Interviewer: The target is bacterial 6-carboxy-5,6,7,8-tetrahydropterin synthase.

Target sequence: MSIVLTQRIEWDMGHRLGDGYLSKCRHAHGHRYVAELSFVAPTLDEFGMVLDFGEIKRLAKGWIDEHIDHAFLVYEKDLPLLNFLRSENNRHFVVNFNTTVENITSWLGPQLQTVIDADKMAKSRRVQLTRVRVYETPNGWAEWVAT

Starting binder sequence: GPIRAFFKKLYKEEIMAYFDAILFYVEFKEKYGDRMAKMSDEELLDAFREFVIKNASEKEFKEFKDYFKRFIKAFKKRAAQ

Predicted starting complex, target first:
């Protein structure tokens, strides 16, 4: 079967580029991120779907809402930002990479794949997340493709 | 304290301004850290306001200026009680 189902998900997330980057021009600090998630399955279900959009939202948007929506994504080596966020109990998620859209996408793709692969319904249907495209702005994105 | 209350209000009402304000405040602390050790929260917020005025783009300043005015007005009202 060659049908690919794509779901768009949005969230708000703050970040800055850390060590080794000299910031004389401030880049945008918070973004309305958009992810396009692409799914396939060997067969359609009894309702003619790859996976119900409600299930995709529960799984993928659910993870995003729980961990990174309305949060800072903070590079572990950006100690001034990390220490401040911790000391003031500001919502954040710590990563081990500088938060370029390339690195965010390379991390988020496998992370959401893990979420999908752990769900019993998606697993029983052999639903696979094959692509994640992340827009930092409407004009700029990076794309992870499952191997 | 008043710094935490300021950021909590921004987070709730103006998430994009919140992200910008947090980063400006962290950059402010990075630049002026030694001087900040001796300042009250009120002095820190006043100094932070001046830092934003001097360092933000015109768009960023316009977005923060109105919010800072409302926050400072409310803060001064509480301090006078």
């Amino acid at each position: 079967m060659s049908i690919v189902l794509t779901q768009r998900i949005e969230w708000d997330m703050g970040h800055r580029l850390g060590d080794g980057y000299l910031s004389k021009c401030r880049h945008a600090h918070g973004h309305r991120y958009v992810a396009e998630l692409s799914f396939v399955a060997p067969t359609l279900d009894e309702f003619g779907m790859v996976l119900d959009f409600g299930e995709i939202k529960r799984l993928a948007k659910g993870w995003i809402d729980e961990h990174i929506d309305h949060a800072f994504l903070v590079y572990e080596k950006d100690l001034p930002l990390l220490n401040f966020l911790r000391s003031e109990n500001n919502r954040h998620f710590v990563v081990n990479f500088n938060t370029t859209v390339e690195n965010i996408t390379s991390w988020l793709g496998p992370q959401l794949q893990t979420v999908i692969d752990a769900d019993k319904m998606a697993k029983s249907r052999r639903v696979q997340l094959t692509r994640v495209r992340v827009y930092e702005t409407p004009n700029g994105w990076a794309e992870w493709v499952a191997t | 304290g008043p710094i935490r209350a300021f950021f909590k209000k921004l987070y709730k009402e103006e998430i994009m301004a919140y992200f910008d304000a947090i980063l400006f405040y962290v950059e402010f602390k990075e630049k002026y850290g030694d001087r900040m050790a001796k300042m009250s929260d009120e002095e820190l917020l006043d100094a932070f306001r001046e830092f934003v005025i001097k360092n933000a783009s015109e768009k960023e300043f316009k977005e923060f200026k109105d919010y800072f005015k409302r926050f400072i007005k409310a803060f001064k009202k509480r301090a006078a009680q």

Designer: Every structure and every effect on binding here is a computed prediction, not a measurement.

Interviewer: What happens to the binder with histidine in place of Arg4, serine in place of Tyr11 and glutamate in place of Asp20?

Designer: The modelled interface holds level, so the start remains the working design. In helix 1, position 4 trades a salt bridge with target Glu88 for a hydrogen bond to target Arg91, and Ser11 loses target His70. In helix 2, Glu20 bonds to the backbone of target Ala28. Gains may offset losses.

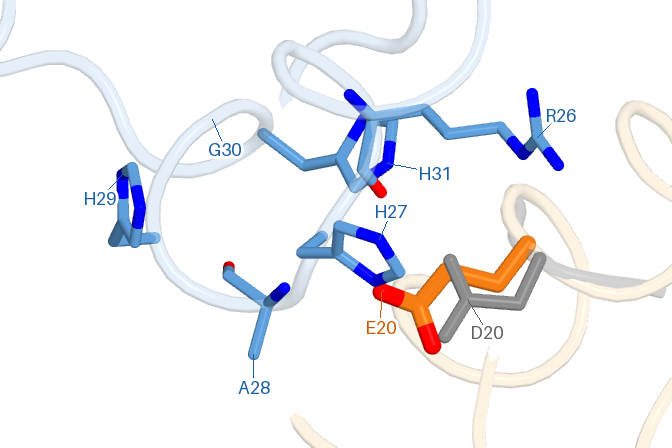
Glutamate in place of Asp20 near target Ala28, His29 and Gly30, with the old side chain gray, the new one orange and the target blue. Here and below, any dashes link polar atoms that lie close in one sampled model; the text counts only contacts that most of the models share.

Interviewer: And alanine in place of Met16 with lysine in place of Tyr25, both in helix 2?

Designer: A large predicted loss, and the binder has no reliable placement. Met16 lies against target Asp12, Gly30, His31 and Arg32, and Tyr25 against target Phe84. Alanine may be too short, and charged lysine a poor partner for that ring.

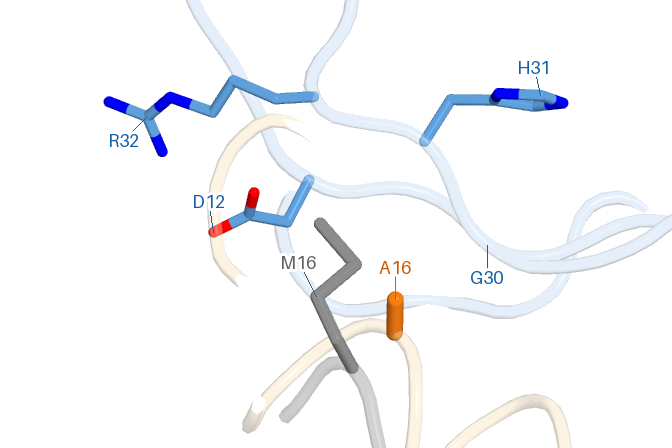
Alanine in place of Met16, with target Asp12, His31 and Arg32.

Interviewer: What about serine in place of Phe19 and leucine in place of Ile22?

Designer: The modelled interface deteriorates sharply, leaving the binding position uncertain. Phe19, in helix 2, nestles among target residues including Met13, Gly14, His70 and Phe72, while Ile22 meets target Phe72 and Phe84. Losing the ring is the likelier cause, though neither substitution is isolated.

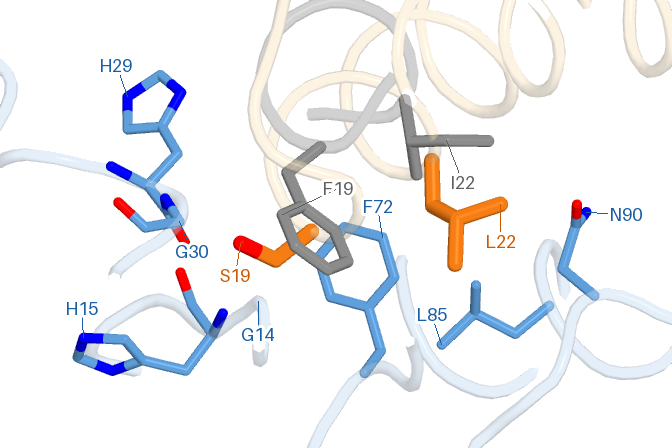
Serine in place of Phe19 and leucine in place of Ile22, overlaid on the earlier pose near target Gly14 and Phe72.

Interviewer: Histidine in place of Met16, with tryptophan in place of Glu27?

Designer: No real change is predicted, and neither is kept. His16 hydrogen-bonds to target Asp12 and still reaches target His31, so a polar ring seems acceptable here. Trp27, like the glutamate, only grazes target Arg16.

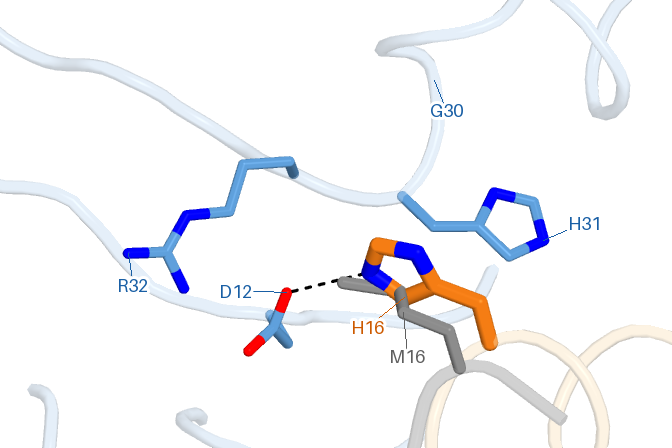
Histidine in place of Met16, with target Asp12 and His31.

Interviewer: How do threonine in place of Phe19 and glutamine in place of Asp20 fare?

Designer: They bring a predicted loss. Of the ring's target partners, Thr19 retains only Phe72, and Gln20 makes no lasting contact. Threonine probably leaves much of that space empty.

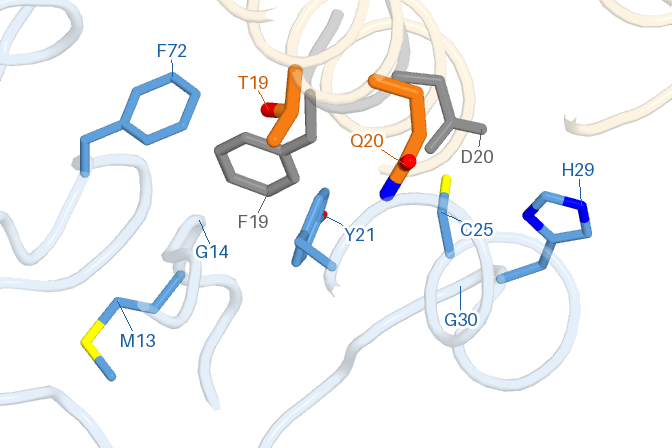
Threonine in place of Phe19 and glutamine in place of Asp20, near target Gly14, His29 and Phe72.

Interviewer: In helix 1, what of glutamine in place of Arg4 and arginine in place of Lys12?

Designer: The modelled interface improves, and this becomes the working design. Gln4 gives up the salt bridge to target Glu88. Arg12 reaches target Asp12 and Arg32, where lysine made no regular contact. The added contact may outweigh having two positive charges close together, but the credit cannot be divided.

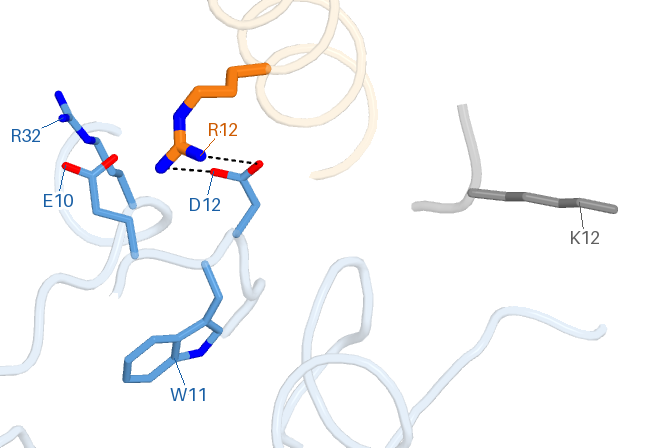
Arginine in place of Lys12 near target Asp12 and Arg32, with the old binder overlaid on the new pose.

Interviewer: Now serine in place of Phe19, asparagine in place of Asp20 and leucine in place of Phe71?

Designer: A large predicted loss. The binder moves, Ser19 keeps only target Phe72, and Asn20 lacks the hydrogen bond that Asp20 now makes to target His31. In helix 4, Leu71 still meets target Phe84. That points toward the helix 2 substitutions.

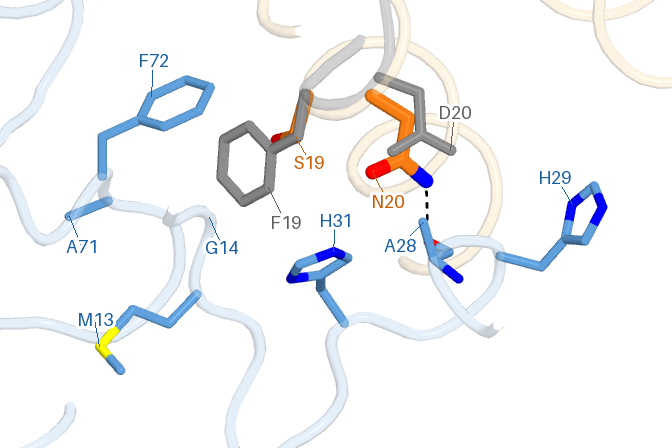
Serine in place of Phe19 and asparagine in place of Asp20, with target Gly14, His31 and Phe72.

Interviewer: And leucine in place of Ile15 with valine in place of Ile22?

Designer: A predicted gain, and both join the working design. In helix 2, Leu15 keeps target His70 but leaves target Asp12, which binder Met16 picks up. The smaller Val22 still meets target Phe72 and Phe84. A better hydrophobic fit is plausible, though the contacts hardly show why.

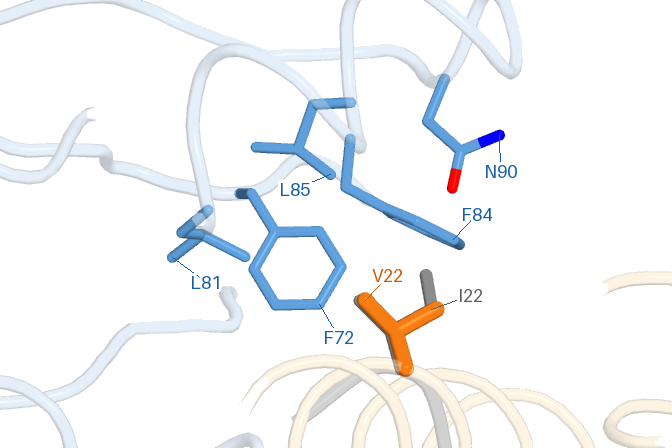
Valine in place of Ile22, with target Phe72 and Phe84.

Interviewer: What follows from asparagine in place of Tyr18 and serine in place of Glu27?

Designer: The modelled interface deteriorates greatly, with no dependable binding arrangement. In the working design, Tyr18 hydrogen-bonds to target Asn90 and Glu27 forms a salt bridge with target Arg16. Asparagine may fall short, and serine has no charge, so either could be responsible.

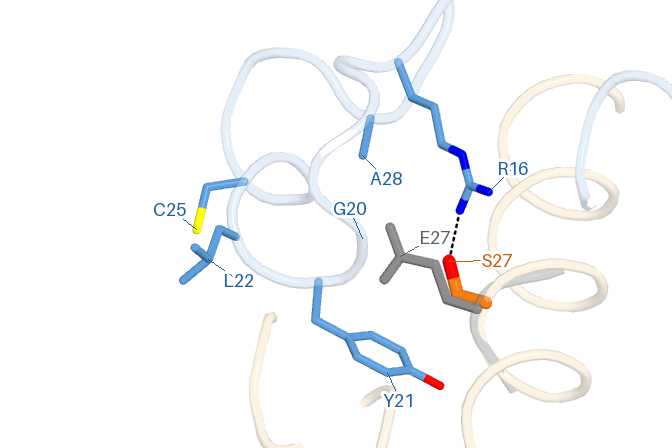
Serine in place of Glu27, with target Arg16, Gly20 and Tyr21.

Interviewer: Take histidine in place of Met16, aspartate in place of Glu27 and asparagine in place of Asp41.

Designer: The modelled interface improves, and all three carry forward. The binder settles differently: His16 hydrogen-bonds to target Asp12 and lies against target His31 and Arg32, while binder Arg12 withdraws from that patch. Asp27 preserves the bridge to target Arg16, and Asn41, in helix 3, stays off the interface. Histidine came with no gain earlier, so its value may depend on context.

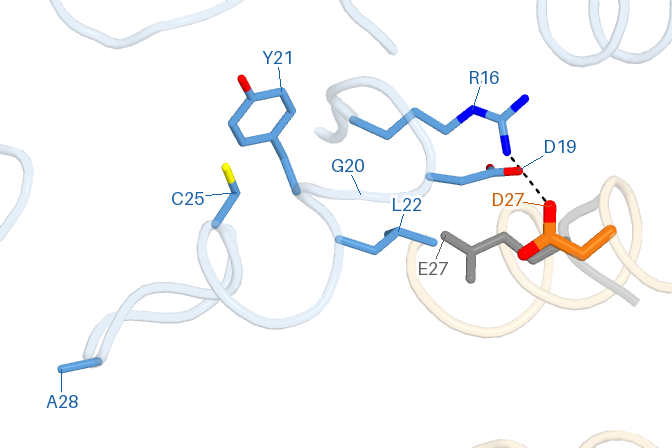
Aspartate in place of Glu27, with target Arg16 and Tyr21.

Interviewer: Further along helix 2, alanine in place of Lys29 and glutamine in place of Glu30?

Designer: A large predicted loss. Lys29 only brushes target Phe84, and Gln30 keeps the contact with target Pro80. Binder His16 loses some contact with target Asp12, but these changes explain little.

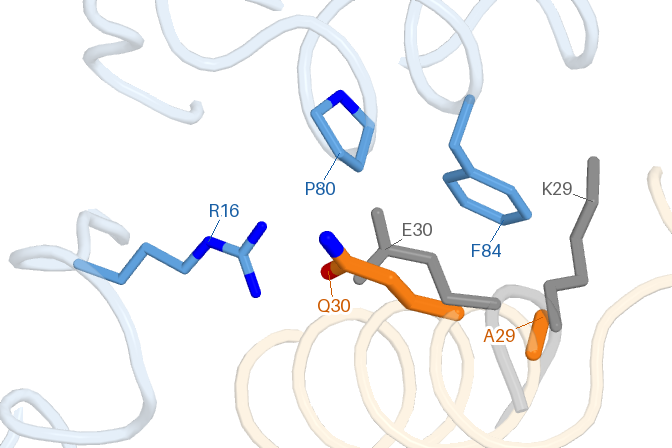
Alanine in place of Lys29 and glutamine in place of Glu30, near target Pro80 and Phe84.

Interviewer: What about threonine in place of Ile3 and alanine in place of Glu63?

Designer: The modelled interface deteriorates markedly, for reasons the contacts do not reveal. Position 3, in helix 1, skims target Glu88 either way, and position 63, in helix 4, has no stable target partner.

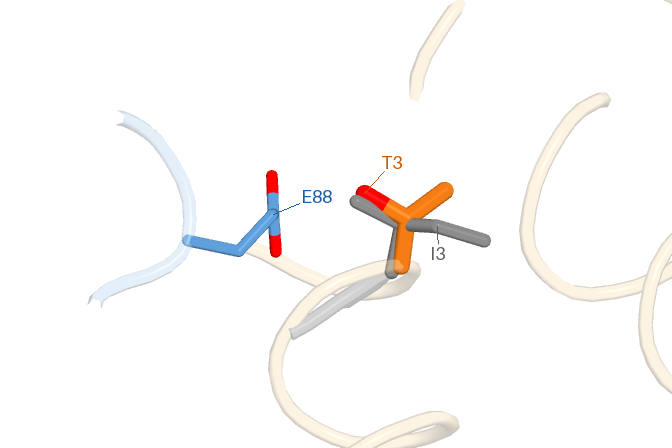
Threonine in place of Ile3, with target Glu88.

Interviewer: Glutamine in place of Glu30, this time with arginine in place of Ala74?

Designer: The prediction is essentially unchanged, and the working design stands. Gln30 still rests against target Pro80, and Arg74, in helix 4, stays clear. This suggests that removing binder Lys29 mattered more in the earlier pair.

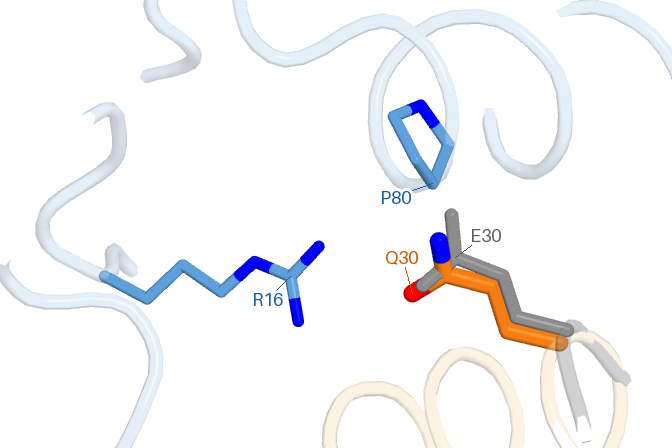
Glutamine in place of Glu30, with target Arg16 and Pro80.

Interviewer: How about methionine in place of Phe19 and serine in place of Asp20?

Designer: The predicted loss is large. The binder repositions, and Met19 keeps several target neighbours but loses Asp12, His31 and Ala71. Ser20 bonds to target Ala28 and His29, giving up Asp20's hydrogen bond to target His31 and salt bridge with target Arg26. A flexible chain and a neutral hydroxyl seem poor replacements for a flat ring and a charge.

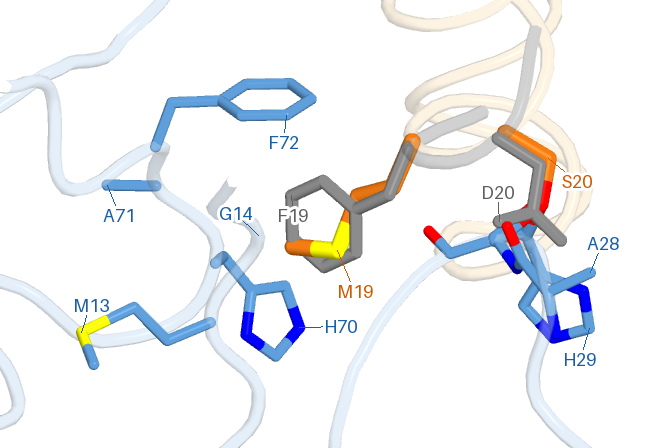
Methionine in place of Phe19 and serine in place of Asp20, with target Gly14, His29 and Phe72.

Interviewer: And serine in place of Gly1, threonine in place of Ile3 and glutamine in place of Glu30?

Designer: The modelled interface stays about the same, so none is adopted. Ser1, at the binder's tip, grazes target Glu88, Thr3 leans against it, and Gln30 keeps target Pro80. With threonine tolerated here, suspicion for its earlier loss moves to the accompanying removal of binder Glu63.

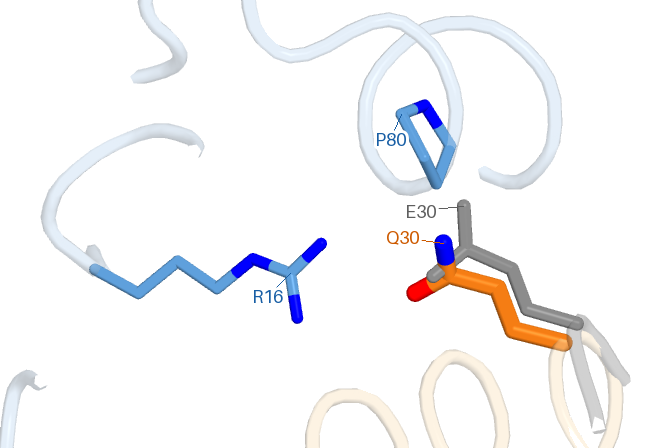
Glutamine in place of Glu30, beside target Arg16 and Pro80.

Interviewer: What do alanine in place of Tyr11 and threonine in place of Val22 do?

Designer: The modelled interface deteriorates. Ala11 loses the tyrosine's contact and backbone hydrogen bond with target His70. Thr22 keeps target Phe72 and Phe84 but brings a hydroxyl to their nonpolar rings. That may be the cost, since Tyr11 was replaced earlier without a net loss.

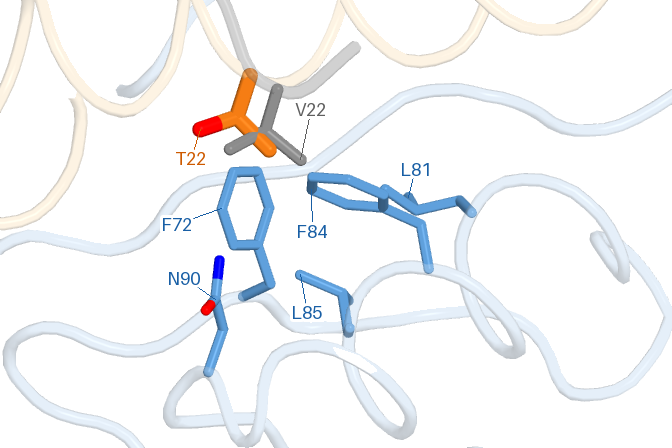
Threonine in place of Val22, with target Phe72 and Phe84.

Interviewer: Leucine in place of Phe19, with leucine in place of Val26?

Designer: That is a predicted loss. Leu19 reaches only target Gly14, His31 and Phe72, while Leu26 exchanges target Pro80 for target Arg16. The binder shifts, and its Tyr11 leaves target His70. Hydrophobicity alone seems insufficient at 19, though extra bulk at 26 could contribute.

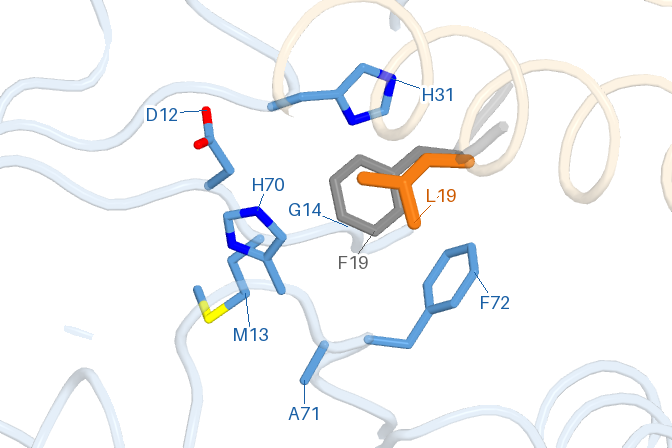
Leucine in place of Phe19, with target Gly14, His31 and Phe72.

Interviewer: What of asparagine in place of Gln4 and histidine in place of Tyr25?

Designer: The modelled interface deteriorates substantially. The shorter Asn4 misses the hydrogen bond Gln4 now makes to the backbone of target Glu88. His25 still meets target Phe84, with a smaller, more polar ring. Binder Phe19 and Asp20 also lose target His31, so the effect may spread along helix 2.

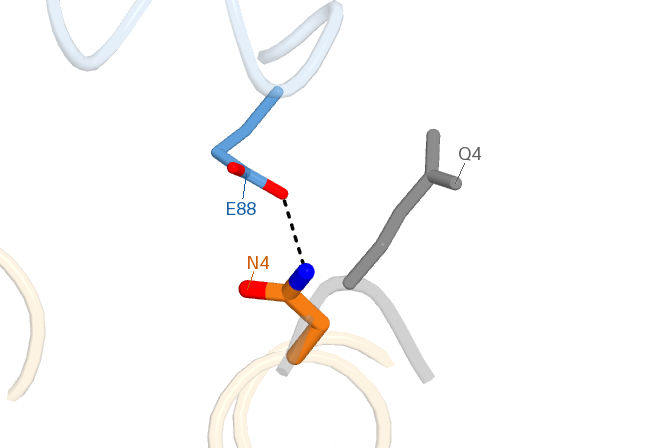
Asparagine in place of Gln4, with target Glu88.

Interviewer: And isoleucine in place of Leu15 with glutamine in place of Phe61?

Designer: A predicted loss. Ile15 touches target Asp12 and His70, as leucine now does, but in helix 4 Gln61 loses the ring's contact with target Arg26. Aromatic rings pair well with arginine, which may explain it, although isoleucine's shape could also matter.

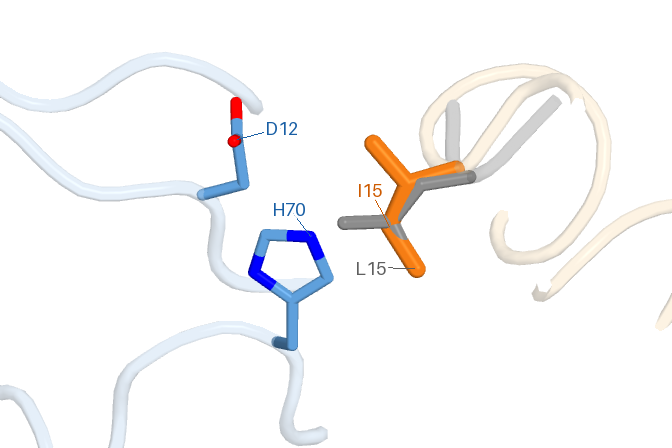
Isoleucine in place of Leu15, with target Asp12 and His70.

Interviewer: Which design comes out best overall?

Designer: The one carrying Gln4, Arg12, Leu15, His16, Val22, Asp27 and Asn41. It shows a large predicted gain over the start, and its interface is modelled with confidence.

Final binder sequence: GPIQAFFKKLYREELHAYFDAVLFYVDFKEKYGDRMAKMSNEELLDAFREFVIKNASEKEFKEFKDYFKRFIKAFKKRAAQ

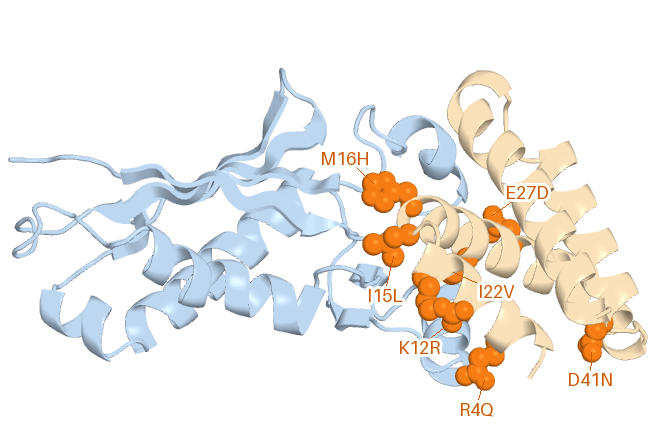
The final complex, with the target pale blue, the binder pale orange and side chains that differ from the start as orange spheres.

Interviewer: What does this target want from a binder?

Designer: The predictions favor an interface carried by helix 2, with phenylalanine at 19 set among target Gly14, His31, His70 and Phe72. Around it they favor nonpolar Leu15, Val22, Leu23 and Val26, plus Tyr25, together covering target His70, Phe72, Leu81 and Phe84.

For polar contacts, they favor binder His16 at target Asp12, Tyr18 at target Asn90, and aspartates at 20 and 27 facing target Arg26 and Arg16. Binder Gln4, Tyr11 and Phe61 support the edges, while position 30 appears not to need its charge.

They disfavor smaller or nonaromatic side chains at 19, where every replacement accompanies a predicted loss. More tentatively, since substitutions come in groups, they argue against polar residues at 22, replacing Tyr25, and trimming His16, Lys29 or Glu63 to alanine.